Target, the IL-18 binding protein of Cervidpoxvirus: MIKGILIFSIIYFTAVYGKNDCVKKRDLVIHVPTKQTEETILECRGTTYFKQYGYVYWIIGDNMLVNQADKNHYSENLQIPTKKTDCYNLPEAYLTLKNITEEMKHTKISCVLVDLKTPLKETIILQNIWDCFNTSSYSLP

Starting antibody Fv, heavy and light chains each numbered sequentially: VH: DVQLKQSGSSLVQPSQSLSVTCTVSGFSLTNQFMHWVRQSPGKGLEWLGVIISSDEKLYNAAFISRLSITKDNSKSQVFFKMNSLQARDTAIYYCARLHHFNPDLEQRDYWGQGTSVTVSS VL: DIQVTQTPSSLSASLGGKVTITCKTSQDIFILLAWYQHKPGKGPRLLIHYVVDLEPGIPSRFSGSGSGRDYSFSISNLEPEDIATYYCLQQVGHQTFGGGTKLEIK

Folding the sequences together gives this model.
């Protein structure tokens, strides 16, 4: 089973040599599994050309960090240490959703990439994502 | 066991330069964010800049023309230099390692004791 | 650079009361906001980071809230030790302190 949307762009940037030759890329992607399971894991993957600084974190609703959220429903696992290439810092964070309720399916879930520029933010609502997979065909780019 | 100890001058003549050295212990400066902040009677707290490495620095735009922050990882020292001081630059200058939730970086604030600088007229 | 407007610039309140201080930013700062206490003769003291995360040793009567461009900080059950100046700090890129709020207890 192919998991959600797979981003290939990170592999292409590992071929850039030297700090002066690196493309200044910043990117943020959330991967959502195509179907709900009893324990659903979301993946947040960032890319930043700031080699010494860059991380990602999850926000539930408007301003709740995972460590403030209900442990029966939400937990976070960070990739430690942060992955690095010659050109990029590649932070990853995983959000585990357990005992998913109807309220949770309609709650905004966001991931934020923080580096030395304006942060990037991606937001999803699970119901919207899963309705897309259940009711329509999709094409990969 | 983390400590930031500041040195440098306390009295500066107008148009002269200020130099402050921040010596750290209890951690390695490599890949650490070291901030400078000042407190003045007229403006309260002002962020001046941050250094991560020789190639990764940010300066407050109001100070960029006269501010230089450098460091020496092997000596555990961060150097702050500001040129062309005037009376309005009278303040307490702090080095700090500010909080960060990234587990690869420090999670708590640590501040130097401050360096009181008076610009005489 | 991101502008920060902190209000009010000063306030006076009674012991046991509650105060609220606000910071508005010129753009979304993605909850990268901290609250500091500053007392004469001492360095700045971090109270709250990431809007809501209370620092160890800080009493639960201190609290924060907000998102986007609008953030609030409250102290309940005011005590004499709370006499200080309070600052928000936005932490996106070039960081910016608010103008400060001087708290007096009458």
């Amino acid at each position: 089973m192919i998991k959600g949307i797979l981003i290939f762009s990170i592999i292409y940037f590992t071929a850039v040599y030297g700090k002066n030759d690196c493309v200044k890329k910043r990117d943020l992607v959330i991967h959502v599994p195509t179907k709900q399971t009893e324990e659903t894991i979301l993946e947040c993957r960032g890319t930043t050309y700031f080699k010494q600084y860059g991380y990602v974190y999850w926000i539930i609703g408007d301003n709740m960090l995972v460590n403030q959220a209900d442990k029966n429903h939400y937990s976070e696992n960070l990739q430690i240490p942060t992955k690095k290439t010659d050109c990029y810092n590649l932070p990853e964070a995983y959000l585990t959703l357990k005992n998913i309720t109807e309220e949770m399916k309609h709650t905004k879930i966001s991931c934020v990439l923080v580096d030395l520029k304006t942060p990037l933010k991606e937001t999803i609502i699970l119901q919207n994502i899963w309705d897309c997979f259940n009711t329509s065909s999709y094409s990969l780019p | 066991d983390v400590q930031l100890k500041q040195s440098g001058s306390s009295l500066v003549q107008p148009s002269q330069s200020l130099s402050v050295t921040c010596t750290v212990s209890g951690f390695s400066l490599t890949n650490q964010f070291m901030h400078w902040v000042r407190q003045s009677p007229g403006k309260g707290l002002e962020w001046l800049g941050v250094i991560i490495s020789s190639d990764e620095k940010l300066y407050n735009a109001a100070f960029i023309s006269r501010l230089s922050i450098t460091k020496d990882n092997s000596k555990s020292q961060v150097f702050f230099k500001m040129n062309s001081l005037q009376a309005r630059d009278t303040a307490i200058y702090y080095c700090a390692r500010l909080h960060h939730f990234n587990p690869d970086l420090e999670q708590r604030d640590y501040w130097g004791q401050g360096t009181s600088v008076t610009v005489s007229s | 650079d991101i502008q920060v407007t902190q209000t009010p610039s000063s306030l006076s309140a009674s012991l046991g009361g509650k105060v609220t201080i606000t910071c508005k930013t010129s753009q979304d700062i993605f909850i990268l906001l901290a609250w500091y206490q500053h007392k004469p003769g001492k360095g700045p003291r971090l109270l709250i980071h990431y809007v809501v995360d209370l620092e160890p040793g800080i009493p639960s009567r201190f609290s924060g809230s907000g998102s986007g461009r609008d953030y609030s900080f409250s102290i309940s059950n005011l005590e004499p030790e709370d006499i200080a100046t309070y600052y928000c700090l936005q932490q996106v890129g070039h960081q910016t302190f608010g103008g400060g709020t001087k708290l007096e207890i009458k």

The site centers on target strand residues Tyr55, Tyr57, Ile59 and Val114, bordered by loops carrying Tyr53, Asn63, Leu65, Leu116 and Pro119. Heavy CDR-H3 lies against the target's tyrosines, while the light chain reaches from its Asn63 to its Pro119. All structures and binding effects here are computed, not measured. Each design is compared with the parent, the best design so far.

## Design 1: light Phe30

When light Phe30 to Ile is introduced, predicted binding is essentially unchanged. Ile keeps this CDR-L1 position's backbone hydrogen bond to target Tyr57 and its packing on Pro119 and Lys121, and adds Val112. An aromatic ring seems unnecessary, but with no clear gain, Phe stays.

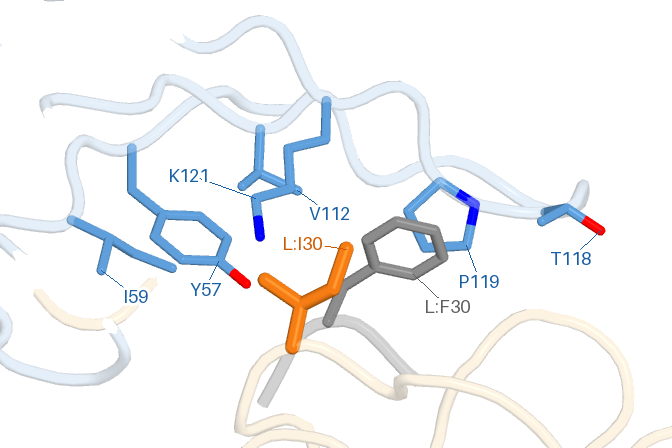
Light Phe30 (gray) to Ile (orange), with target residues in blue, including Tyr57, Val112, Pro119 and Lys121. These views use one predicted model apiece and draw its polar contacts as dashes; the discussion ignores those that don't recur across predictions.

## Design 2: light Leu32

Once light Leu32 to Asp is introduced, the modelled interaction weakens. Asp trades Leu's packing on target Val114 for a hydrogen bond to Tyr55, and light Phe30 loses its backbone bond to target Tyr57. The new bond probably cannot repay burying a charge among nonpolar groups.

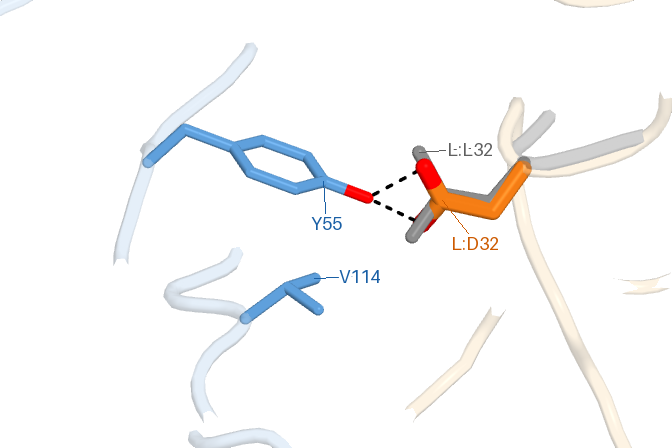
Light Leu32 to Asp near target Tyr55 and Val114, with the parent laid onto the new pose.

## Design 3: light Ile31

With light Ile31 to Arg in place, predicted binding is weaker than for the parent. In CDR-L1, Ile packs against target Tyr57, Ile59, Asn63 and Leu65, whereas Arg only grazes Asn63, Leu65 and Gln68. A long, charged side chain appears to suit this largely hydrophobic patch poorly.

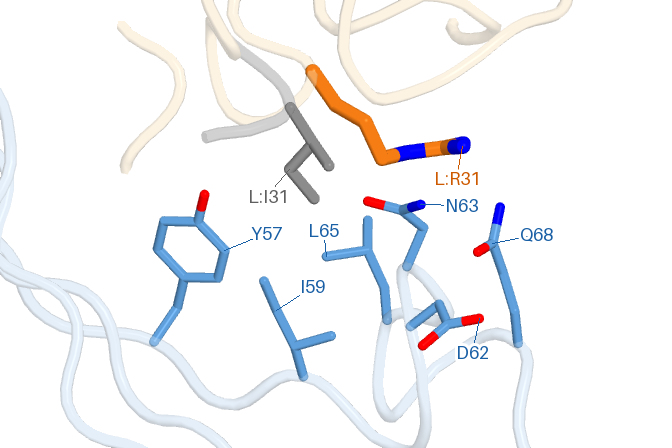
Light Ile31 to Arg near target Tyr57, Ile59, Asn63, Leu65 and Gln68.

## Design 4: light Val92

When light Val92 to Tyr is introduced, predicted binding is greatly weakened. Val, in CDR-L3, rests against target Pro119. The Tyr design cannot be placed reliably, so crowding by the ring is only a possible explanation.

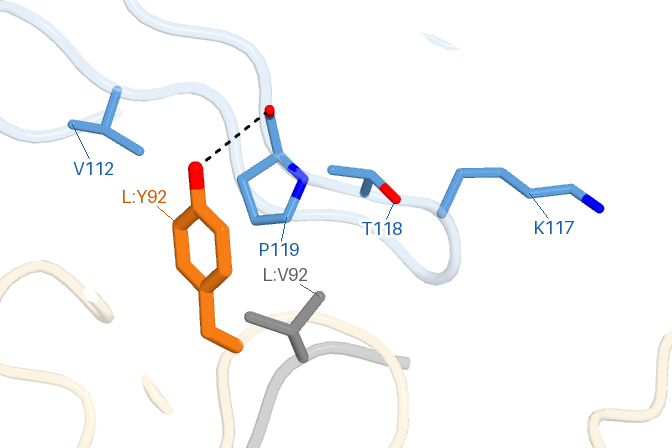
Light Val92 to Tyr near target Lys117, Thr118 and Pro119.

## Design 5: light Val92

Once light Val92 to Lys is introduced, the computed interaction weakens sharply. No dependable pose shows what replaces Val's contact with target Pro119. Lys is longer and positively charged, which may be awkward beside a target loop that carries Lys117.

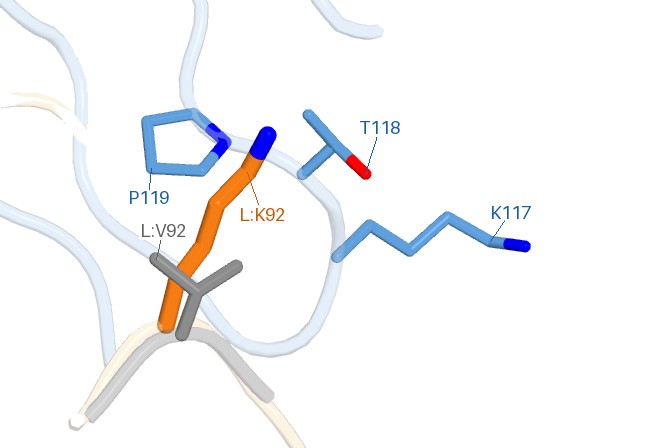
Light Val92 to Lys, laid onto the parent's pose, near target Lys117, Thr118 and Pro119.

## Design 6: light Val92

With light Val92 to Arg in place, binding is predicted to be weaker than for the parent. The pose is again uncertain. Long side chains seem unwelcome beside target Pro119, though the contacts cannot explain why Arg costs less than Lys.

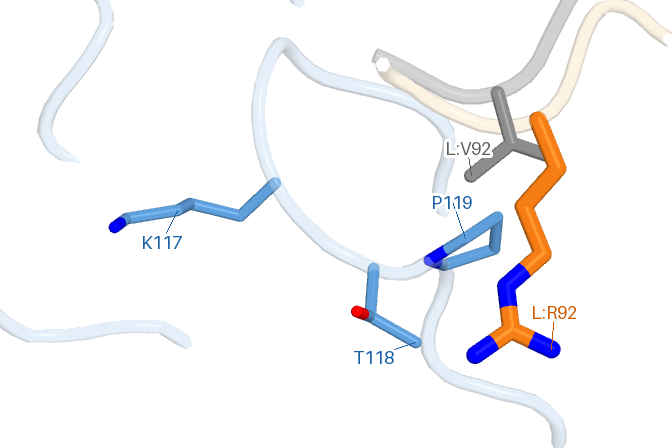
Light Val92 to Arg near target Lys117, Thr118 and Pro119.

## Design 7: light Leu32

When light Leu32 to Tyr is introduced, predicted binding falls steeply, and the complex has no trustworthy arrangement. Taken with the Asp result, this suggests that the space beside target Val114 prefers a medium-sized aliphatic group to either a charge or a bulky ring.

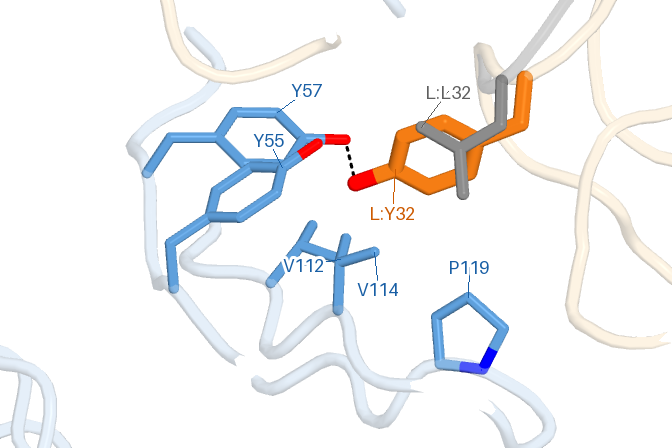
Light Leu32 to Tyr near target Tyr55, Tyr57 and Val114.

## Design 8: heavy Phe101

Once heavy Phe101 to Trp is introduced, the modelled interaction weakens. Trp preserves this CDR-H3 position's packing on target Tyr55 and Tyr57, reaches Leu65, and gains a backbone hydrogen bond to Asn67. These richer contacts do not account for the loss.

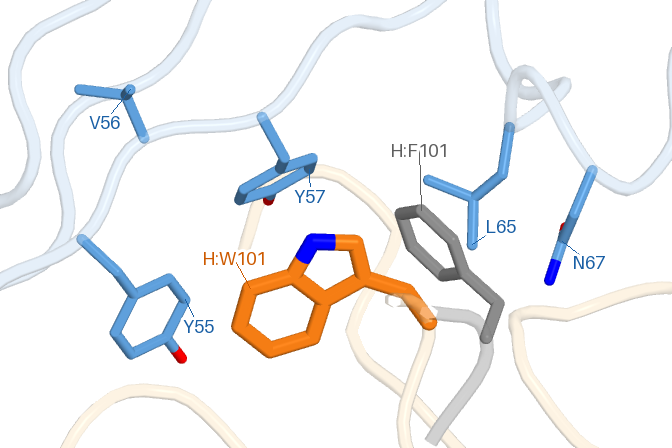
Heavy Phe101 to Trp near target Tyr55, Tyr57, Leu65 and Asn67, with the parent laid onto the new pose.

## Design 9: light Ile31

With light Ile31 to Tyr in place, predicted binding is far weaker than for the parent. Its contacts cannot be assigned with confidence, but a rigid, hydroxyl-tipped ring may not fit where branched Ile meets target Ile59 and Leu65. The starting design is still the parent.

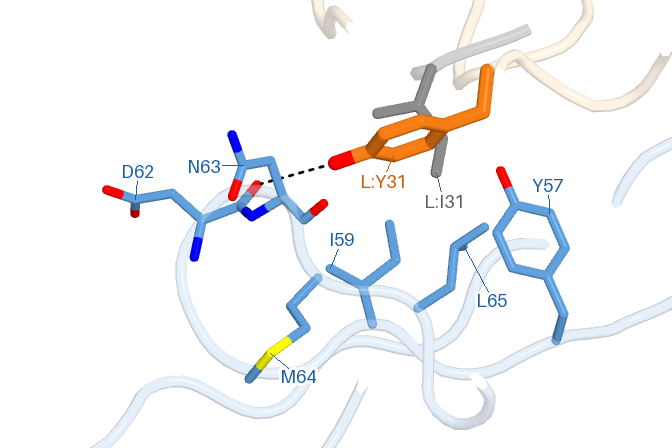
Light Ile31 to Tyr near target Tyr57, Ile59, Asn63 and Leu65.

## Design 10: heavy Asn102

When heavy Asn102 to Gly is introduced, predicted binding improves. Asn lies against target Tyr55, which Gly hardly reaches. Neighboring heavy Phe101 gives up Tyr55 but gains target Leu65 and a backbone hydrogen bond to Tyr53. Light Asp28 forms a salt bridge with target Lys121, while light Ile31 loses target Tyr57.

Glycine's backbone freedom may let CDR-H3 settle more favorably. This design becomes the parent.

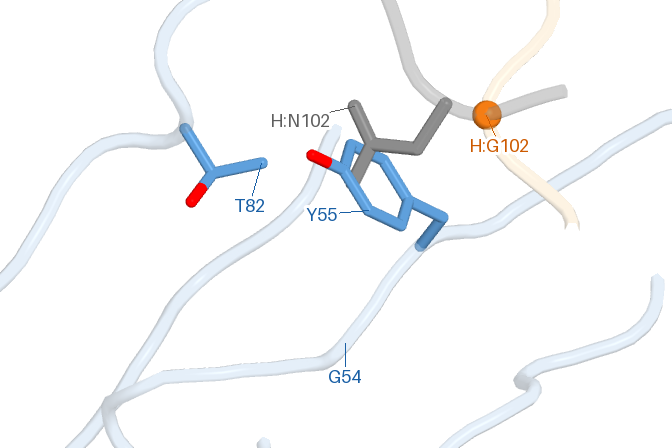
Heavy Asn102 to Gly near target Gly54, Tyr55 and Thr82.

## Design 11: light Ile31

Once light Ile31 to Phe is introduced into the new parent, the predicted interaction weakens. Phe packs on target Ile59, Asn63 and Leu65 just as Ile does, but the light Asp28 salt bridge and a hydrogen bond from light Asp53 to target Gln68 disappear. Hydrophobicity alone seems insufficient, perhaps because the larger ring shifts the light chain.

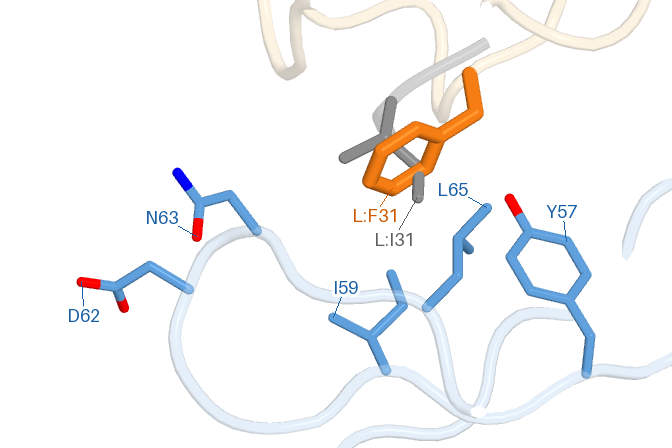
Light Ile31 to Phe near target Ile59, Asn63 and Leu65.

## Design 12: light Val92

With light Val92 to Ser in place, predicted binding is about the same as for the parent. Ser still contacts target Pro119. Set beside Tyr, Lys and Arg, this suggests that small size matters more here than hydrophobicity. Val is retained.

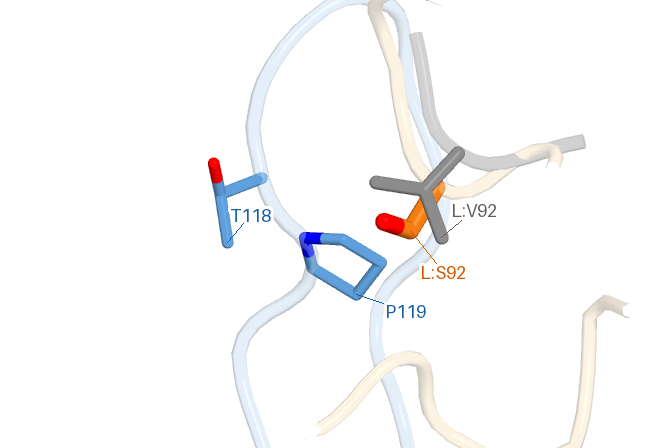
Light Val92 to Ser near target Thr118 and Pro119.

## Design 13: light Ile31

When light Ile31 to Tyr is introduced, now alongside heavy Gly102, predicted binding again drops severely. Tyr hydrogen-bonds to the backbone of target Asp62 and packs on Asp62 and Asn63, but abandons Ile59 and Leu65. The light Asp28 salt bridge also goes. A polar bond apparently cannot replace Ile's compact nonpolar fit.

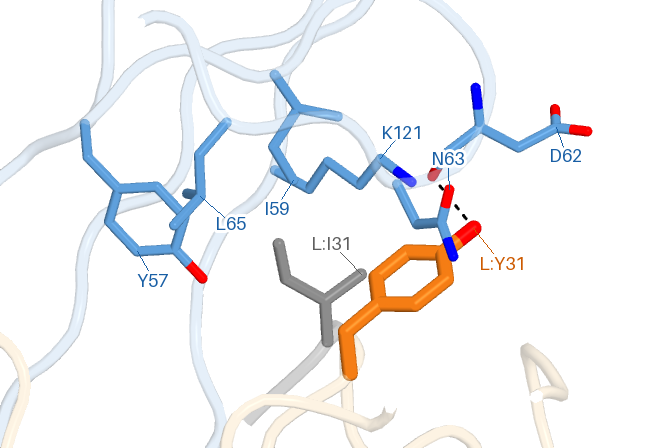
Light Ile31 to Tyr near target Ile59, Asp62, Asn63 and Leu65.

## Design 14: heavy Phe33

Once heavy Phe33 to Leu is introduced, the computed interaction strengthens. In the parent, this CDR-H1 Phe packs on target Tyr53 and Leu116, while Leu keeps only Tyr53. Heavy Ile52 switches from target Leu116 to Gln52 and Tyr53, and heavy Glu56 gains target Phe50, although heavy Phe101 loses its backbone bond to target Tyr53.

The smaller side chain may let CDR-H2 sit closer to this target loop. The substitution is kept.

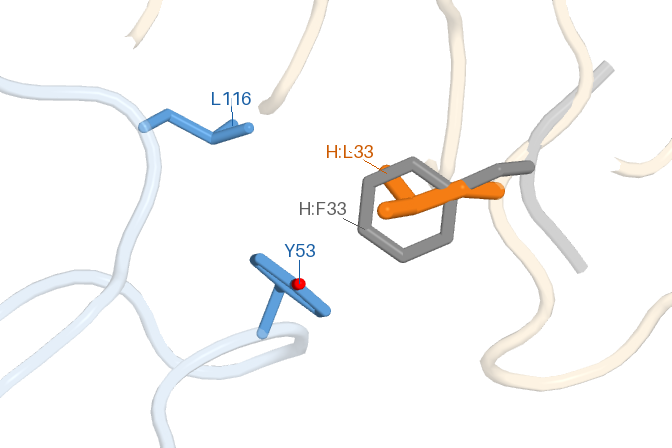
Heavy Phe33 to Leu near target Tyr53 and Leu116.

## The resulting design

The best design combines heavy Asn102 to Gly with heavy Phe33 to Leu. Its predicted binding is far better than at the start, though the modelled interface is only moderately certain.

Final sequence: VH: DVQLKQSGSSLVQPSQSLSVTCTVSGFSLTNQLMHWVRQSPGKGLEWLGVIISSDEKLYNAAFISRLSITKDNSKSQVFFKMNSLQARDTAIYYCARLHHFGPDLEQRDYWGQGTSVTVSS VL: DIQVTQTPSSLSASLGGKVTITCKTSQDIFILLAWYQHKPGKGPRLLIHYVVDLEPGIPSRFSGSGSGRDYSFSISNLEPEDIATYYCLQQVGHQTFGGGTKLEIK

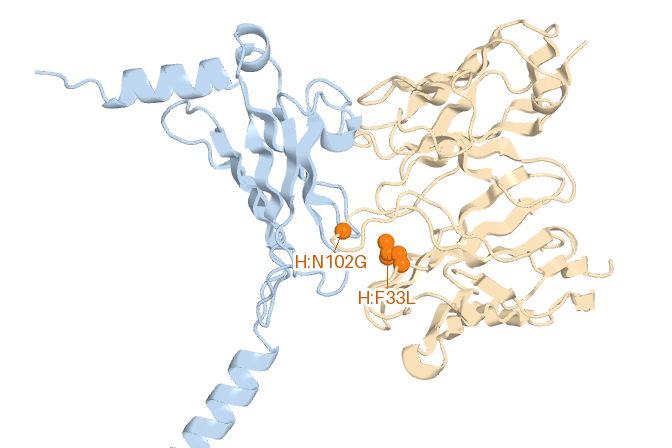
The final complex, with the target pale blue, the binder pale orange and the substituted side chains as orange spheres.

## What this target wants

In the light chain, the predictions favor compact aliphatic side chains: Ile31 against target Ile59 and Leu65, and Leu32, which starts beside target Val114. Light position 30 accepts Phe or Ile, with its backbone bonded to target Tyr57, and light position 92 suits a small residue, Val or Ser, against target Pro119.

In the heavy chain, they favor Phe101 against target Tyr55, Tyr57 and Leu65, a flexible Gly102 beside it, and Leu33 on target Tyr53. Heavy Glu56 also bonds to the target backbone from Lys51 to Tyr53, and light Asp53 to target Asn67 and Gln68, though neither is tested by substitution.

The predictions argue against Tyr or the charged residues tried at light 31, 32 and 92, Phe at light 31, and Trp at heavy 101. Both predicted gains come from smaller heavy-chain residues, so leaving the loops room to settle appears more useful here than adding bulk.